A cysteine on a surface loop marks this site, one of a pair in the classic metal-binding motif of the target, a heavy-metal-associated domain-containing protein from Chloroflexota. The binder is a 78-residue minibinder that faces it with two helices.

Target: MESKTFKVPNMTCNGCVSTVRSEIEQLAGIVNVDINKPAQLVTVEWNTPASWDLIEKALIEIEYAPEEA

Starting binder: SRLRREIAIIKIKLRITRRIQMAIERRLFRLENREPKSERDRRERDREIERLMREHEKIITIQKTLKIILRILEALAA

The predicted pose of the binder on its target:
């Protein structure tokens, strides 16, 4: 199981949080998604077939590009 | 083919739902960052935020359904 914490600067409203959570959770292999909206931090835990590349690509596609925390 | 046409239609519907989703999110951002002028104004703002959150949930649910349908159709076309 792998884990990463990253920042999503565009995550500025409660609807935005729902969108980010939903998009990540739809990926196969996601175990857990924890979101700290005030800090704009997302922590994701996953196994294969999920990967950081797939998570990052999914978020970029919906204009919620991740940044280093 | 009929299958390819169905895939194209679902992709168009996904684009439309994404536009609607983004419009709701922009409105929520503006409302959440607007300072209310009175207690009545604050209550009206909060009601509108709640209404928009309900509409957002509906759009997300529609998107999830469309994505499932798209995956099935693409698997059949492979």
């Amino acid at each position: 199981m792998e884990s990463k914490t990253f920042k999503v600067p565009n995550m500025t409203c409660n609807g935005c949080v729902s969108t980010v959570r939903s998009e990540i959770e739809q990926l196969a292999g996601i175990v857990n998604v924890d979101i700290n909206k005030p800090a704009q931090l997302v922590t994701v835990e996953w196994n294969t077939p999920a990967s950081w590349d797939l998570i990052e690509k999914a978020l970029i596609e919906i204009e919620y590009a991740p940044e280093e925390a | 083919s009929r299958l390819r046409r169905e895939i194209a239609i679902i992709k168009i519907k996904l684009r439309i739902t994404r536009r609607i989703q983004m419009a709701i999110e922009r409105r929520l951002f503006r409302l959440e960052n607007r300072e209310p002028k009175s207690e009545r104004d604050r209550r009206e703002r909060d009601r509108e935020i709640e209404r928009l959150m309900r509409e957002h949930e509906k759009i997300i649910t529609i998107q999830k359904t469309l994505k499932i349908i798209l995956r099935i159709l693409e698997a059949l076309a492979a």

All structures and outcomes here come from computation, and none has been checked in the laboratory. Each step makes replacements in the binder and is compared with the best design so far.

## Step 1: Positions 55 and 56

What does E55I/H56L do on the second helix? E55 has no steady target contact, while H56 rests on the target's G15 and hydrogen-bonds to its backbone and to T19.

The modelled interface deteriorates sharply, and no reliable pose emerges. Leucine's side chain cannot make histidine's hydrogen bonds, a likely cause, though the two replacements are not separated.

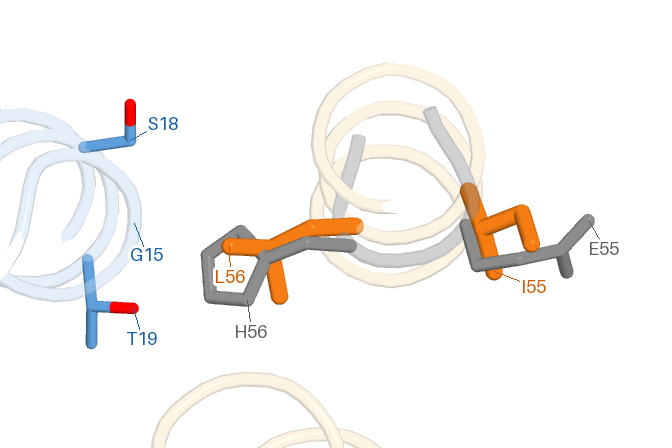
E55I/H56L near the target's G15, S18 and T19, with old side chains gray, new ones orange and target residues blue. Only one of the repeated predictions is pictured each time, with dashes for its possible hydrogen bonds; the text follows the consensus of the predictions, so the two can differ.

## Step 2: Position 29

F29, on the first helix, lies against the target's T12. How does F29E fare?

The design is predicted to bind better, and F29E is carried forward. Glutamate still touches T12 and adds a hydrogen bond, which probably suits a threonine better than a nonpolar ring does. Nearby, the binder's E25 trades packing on C13 for packing on Y64.

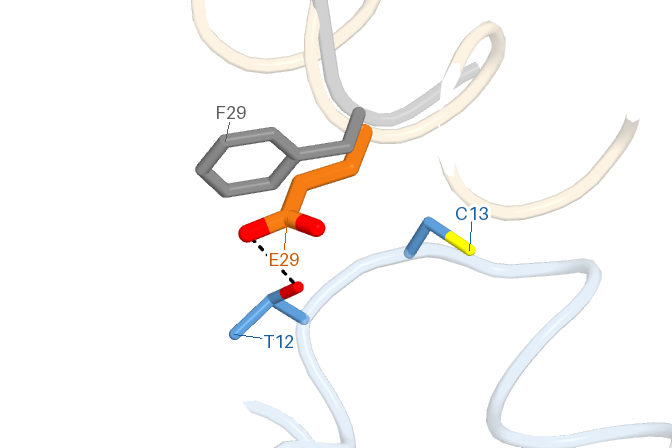
F29E beside the target's T12 and C13.

## Step 3: Position 22

M22, on the first helix, only grazes the target's E63. What comes of M22R?

Predicted binding is about the same, so methionine stays. Arginine forms a salt bridge with E63 and a hydrogen bond to Y64, but the binder's R18 stops packing on I62. Gain and loss may cancel.

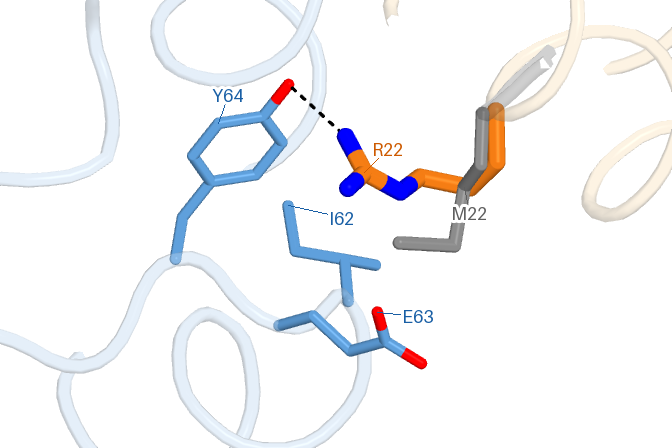
M22R with the target's I62, E63 and Y64.

## Step 4: Position 53

How does M53F affect the second helix, where methionine lies over the target's N14 and G15?

The modelled interface deteriorates. Phenylalanine touches the same residues, so the contacts do not explain why; a flexible chain may fit here better than a rigid ring.

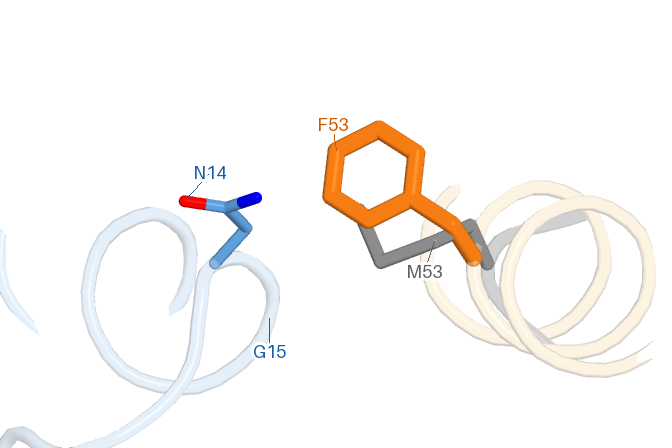
M53F next to the target's N14 and G15.

## Step 5: Position 32

E32, on the first helix, packs against the target's C13 and N14, hydrogen-bonds to the N14 backbone and forms a salt bridge with K37. What happens with E32D?

The design is predicted to bind far worse and cannot be placed with confidence. Aspartate keeps the charge but is one carbon shorter, so reach probably matters.

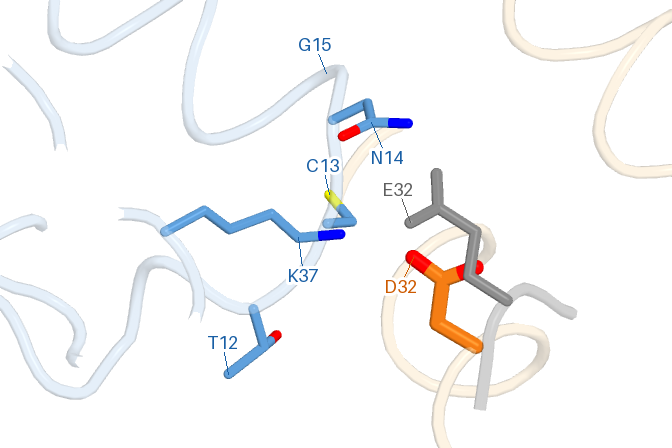
E32D near the target's C13, N14 and K37.

## Step 6: Position 74

E74, late in the second helix, makes no lasting contact with the target. Does the charge reversal E74K matter?

The modelled interface is essentially unchanged, and the replacement is not kept. Lysine finds no partner either, which likely explains the indifference.

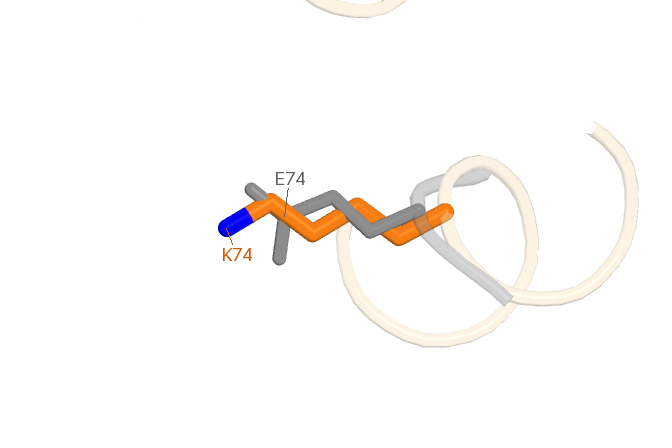
E74K, with no target residue close enough to be drawn.

## Step 7: Positions 22 and 71

What follows from M22I/R71L? M22 brushes the target's E63, and R71, on the second helix, has no steady contact.

Predicted binding is worse. Neither new residue adds a contact, and the binder's H56 loses its hydrogen bond to the G15 backbone. That loss may contribute, but it cannot be assigned to either replacement.

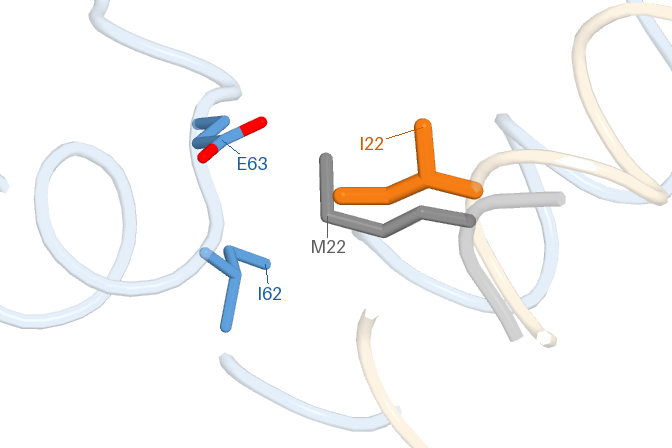
M22I beside the target's I62 and E63.

## Step 8: Positions 32 and 33

E32 engages the target's C13, N14 and K37, while its neighbor N33 just reaches T12. What is the effect of E32A/N33H?

The modelled interface deteriorates greatly, leaving no dependable pose. Alanine has neither glutamate's charge nor its length, and E32D suggests this alone could suffice. The share of N33H is unknown.

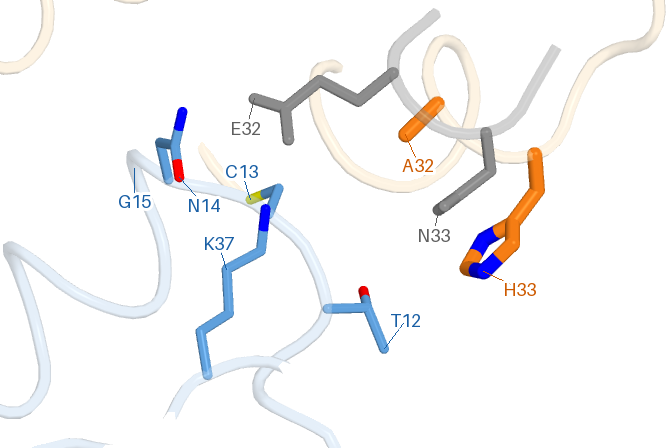
E32A/N33H near the target's T12, C13, N14 and K37.

## Step 9: Positions 22 and 77

How does M22R/A77L compare, given that M22 skims the target's E63 and A77, at the end of the second helix, has no steady contact?

Predicted binding holds level, and neither replacement is kept. R22 again bonds with E63 and Y64 while the binder's R18 leaves I62. L77 stays clear of the target and seems to add nothing.

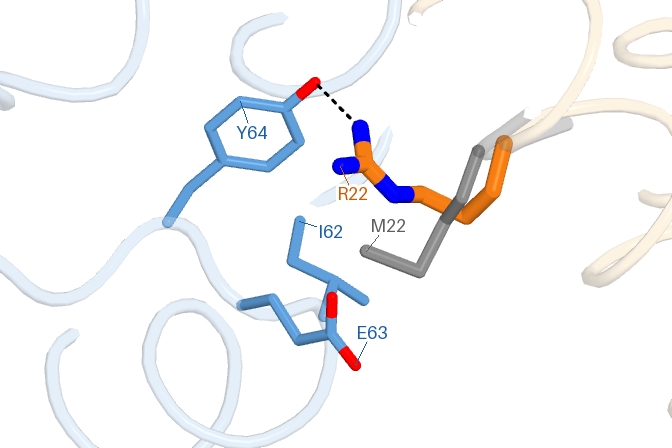
M22R with the target's I62, E63 and Y64.

## Step 10: Position 56

H56 packs on the target's G15 and hydrogen-bonds to its backbone and to T19. What does H56Q change?

The design is predicted to bind worse. Glutamine keeps the hydrogen bonds but loses the packing, and new contacts from the binder's I60 to S18 and S22 do not compensate. Histidine's flat ring probably fits well against glycine, which has no side chain in the way.

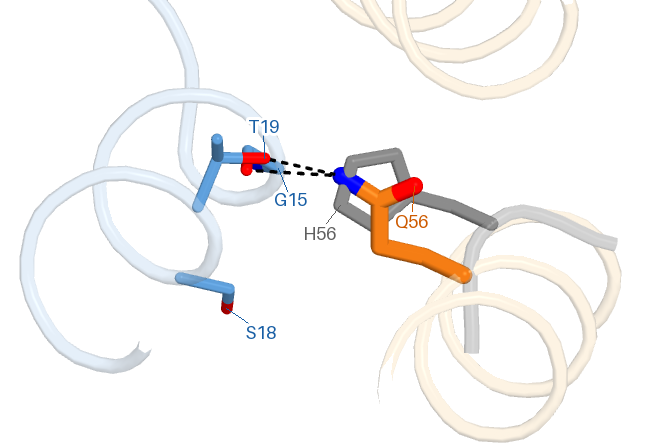
H56Q near the target's G15, S18 and T19.

## Step 11: Position 25

What about E25M, on the first helix? E25 sits against the target's G15, C16 and Y64 and hydrogen-bonds to T19 and Y64.

Predicted binding is much worse, with no trustworthy placement. Methionine is similar in size but lacks a carboxylate, so the threonine and tyrosine hydroxyls presumably lose their partner.

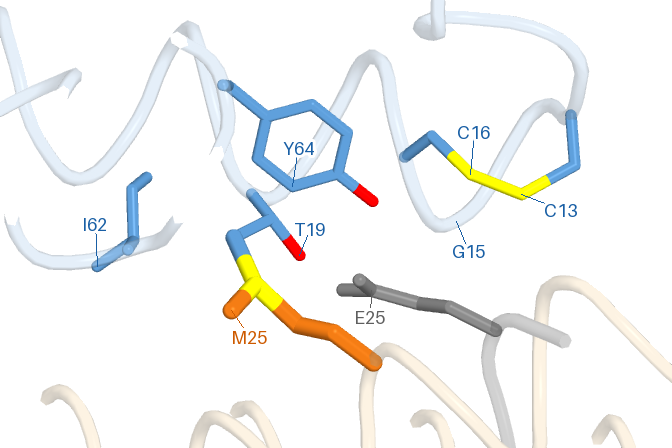
E25M among the target's G15, C16, T19 and Y64.

## Step 12: Positions 22 and 60

M22 has only slight contact with the target's E63, as does I60, on the second helix, with T19 and S22. Where does M22R/I60L lead?

The modelled interface improves greatly, and both replacements are carried forward. R22 packs against E63 and forms a salt bridge with it, L60 packs on S18, and this time the binder's R18 stays on I62. Since M22R alone was neutral, the gain probably comes from I60L or from the combination.

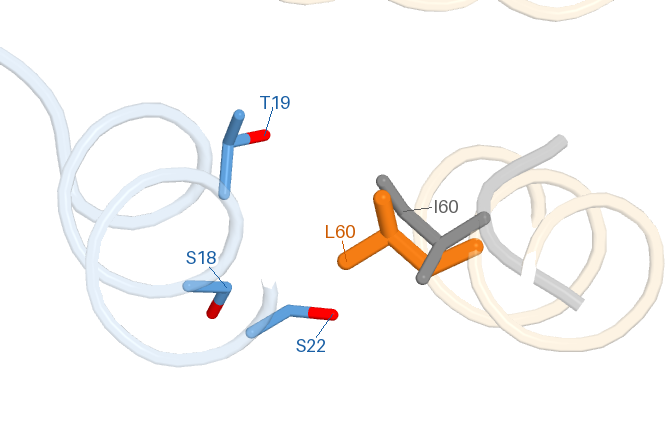
I60L beside the target's S18, T19 and S22.

## Step 13: Position 18

On the first helix, R18 forms a salt bridge with the target's E23 and leans on I62. How does R18K do?

The modelled interface deteriorates. Lysine gives up both contacts and hydrogen-bonds to the E61 backbone instead. Arginine's longer, broader side chain seems to offer something that charge alone does not.

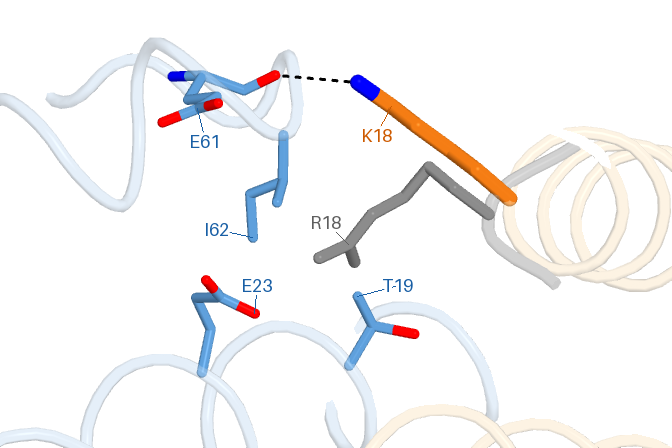
R18K with the target's E23, E61 and I62.

## Step 14: Positions 22 and 29

What results from R22I/E29F? R22 pairs with the target's E63, and E29 touches and hydrogen-bonds to T12.

The design is predicted to bind far worse. I22 hardly reaches E63, and F29 packs on T12 without a hydrogen bond. Step 2 suggests that phenylalanine accounts for part of the drop, and the lost salt bridge may add to it.

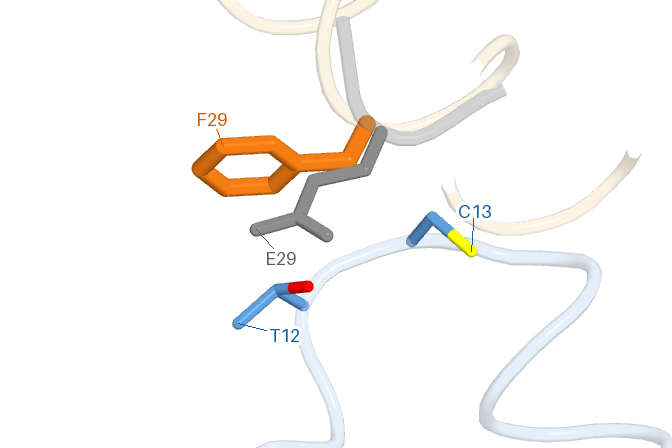
E29F beside the target's T12 and C13.

## Step 15: Position 60

L60 rests on the target's S18. What difference does L60Q make?

Predicted binding is better, and L60Q is carried forward. Glutamine hydrogen-bonds to both the side chain and the backbone of S18, likely a better match for serine than packing alone. Elsewhere in the binder, Q21 gains a hydrogen bond to T19, and R18 exchanges its E23 salt bridge for a hydrogen bond to the I62 backbone.

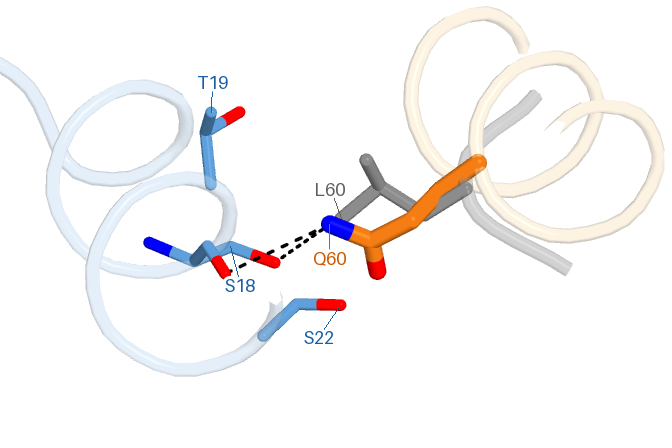
L60Q near the target's S18, T19 and S22.

## Step 16: Position 28

How does L28K play out on the first helix, where leucine covers the target's C13?

The modelled interface deteriorates severely, and no convincing pose remains. The fairly nonpolar cysteine probably needs a hydrophobic partner, and burying a charge beside it would be costly.

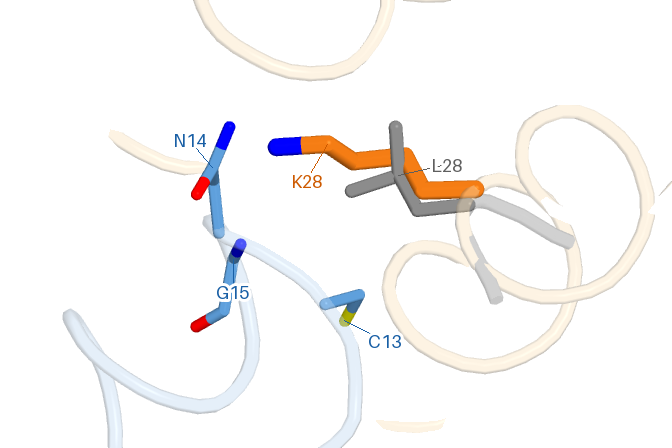
L28K next to the target's C13, N14 and G15.

## Step 17: Position 56

H56 still lies on the target's G15, bonded to its backbone and to T19. What does H56N bring?

The design is predicted to bind worse. Asparagine keeps only the G15 backbone bond, and the binder's N33 loses a hydrogen bond to the T12 backbone. New packing by the binder's Q60 on S22 and K64 on Q26 does not offset this. As with glutamine, the missing ring is a likely cause.

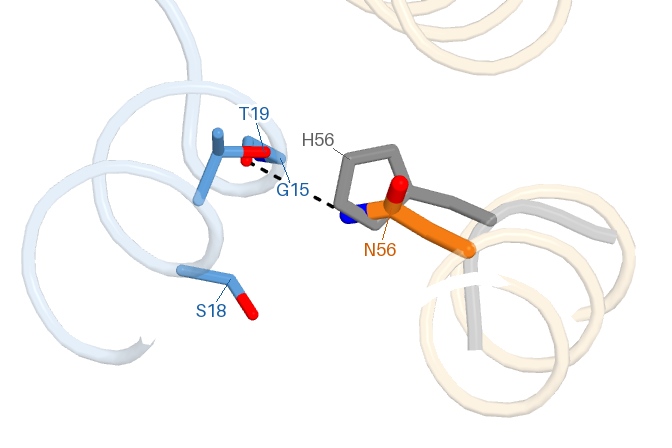
H56N near the target's G15, S18 and T19.

## What this target wants

The best design overall comes from step 15. It carries M22R/F29E/I60Q relative to the start and is predicted to bind far better, with a confidently modelled interface.

Final binder: SRLRREIAIIKIKLRITRRIQRAIERRLERLENREPKSERDRRERDREIERLMREHEKIQTIQKTLKIILRILEALAA

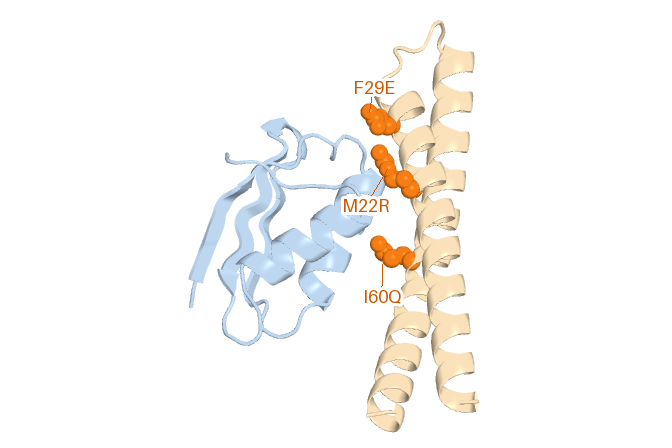
The final complex, with the target pale blue, the binder pale orange and side chains that differ from the start as orange spheres.

The predictions favor a close fit around the target's cysteine pair. On the binder's first helix, that means glutamate at 25 for the T19 and Y64 hydroxyls, hydrophobic leucine at 28 over C13, and full-length glutamate at 32 reaching N14 and K37. On the second, it means flexible methionine at 53 and histidine at 56, which both packs on G15 and makes hydrogen bonds.

Around this core, the predictions favor polar side chains: glutamine at 60 for S18, arginine at 18 against I62, and glutamate at 29 by the loop, where it finally rests on C13. Arginine at 22 pairs with E63, though it is part of a gain only alongside a change at 60. The binder's R26 and K67 also form salt bridges, with E63 and E23, but neither is varied.

The changes that the predictions discourage are shortening E32, making E25 nonpolar, putting a charge at 28 or a bulky ring at 53, and swapping H56 for an amide or R18 for lysine. Replacements away from the interface, at 74 and 77, bring no predicted benefit.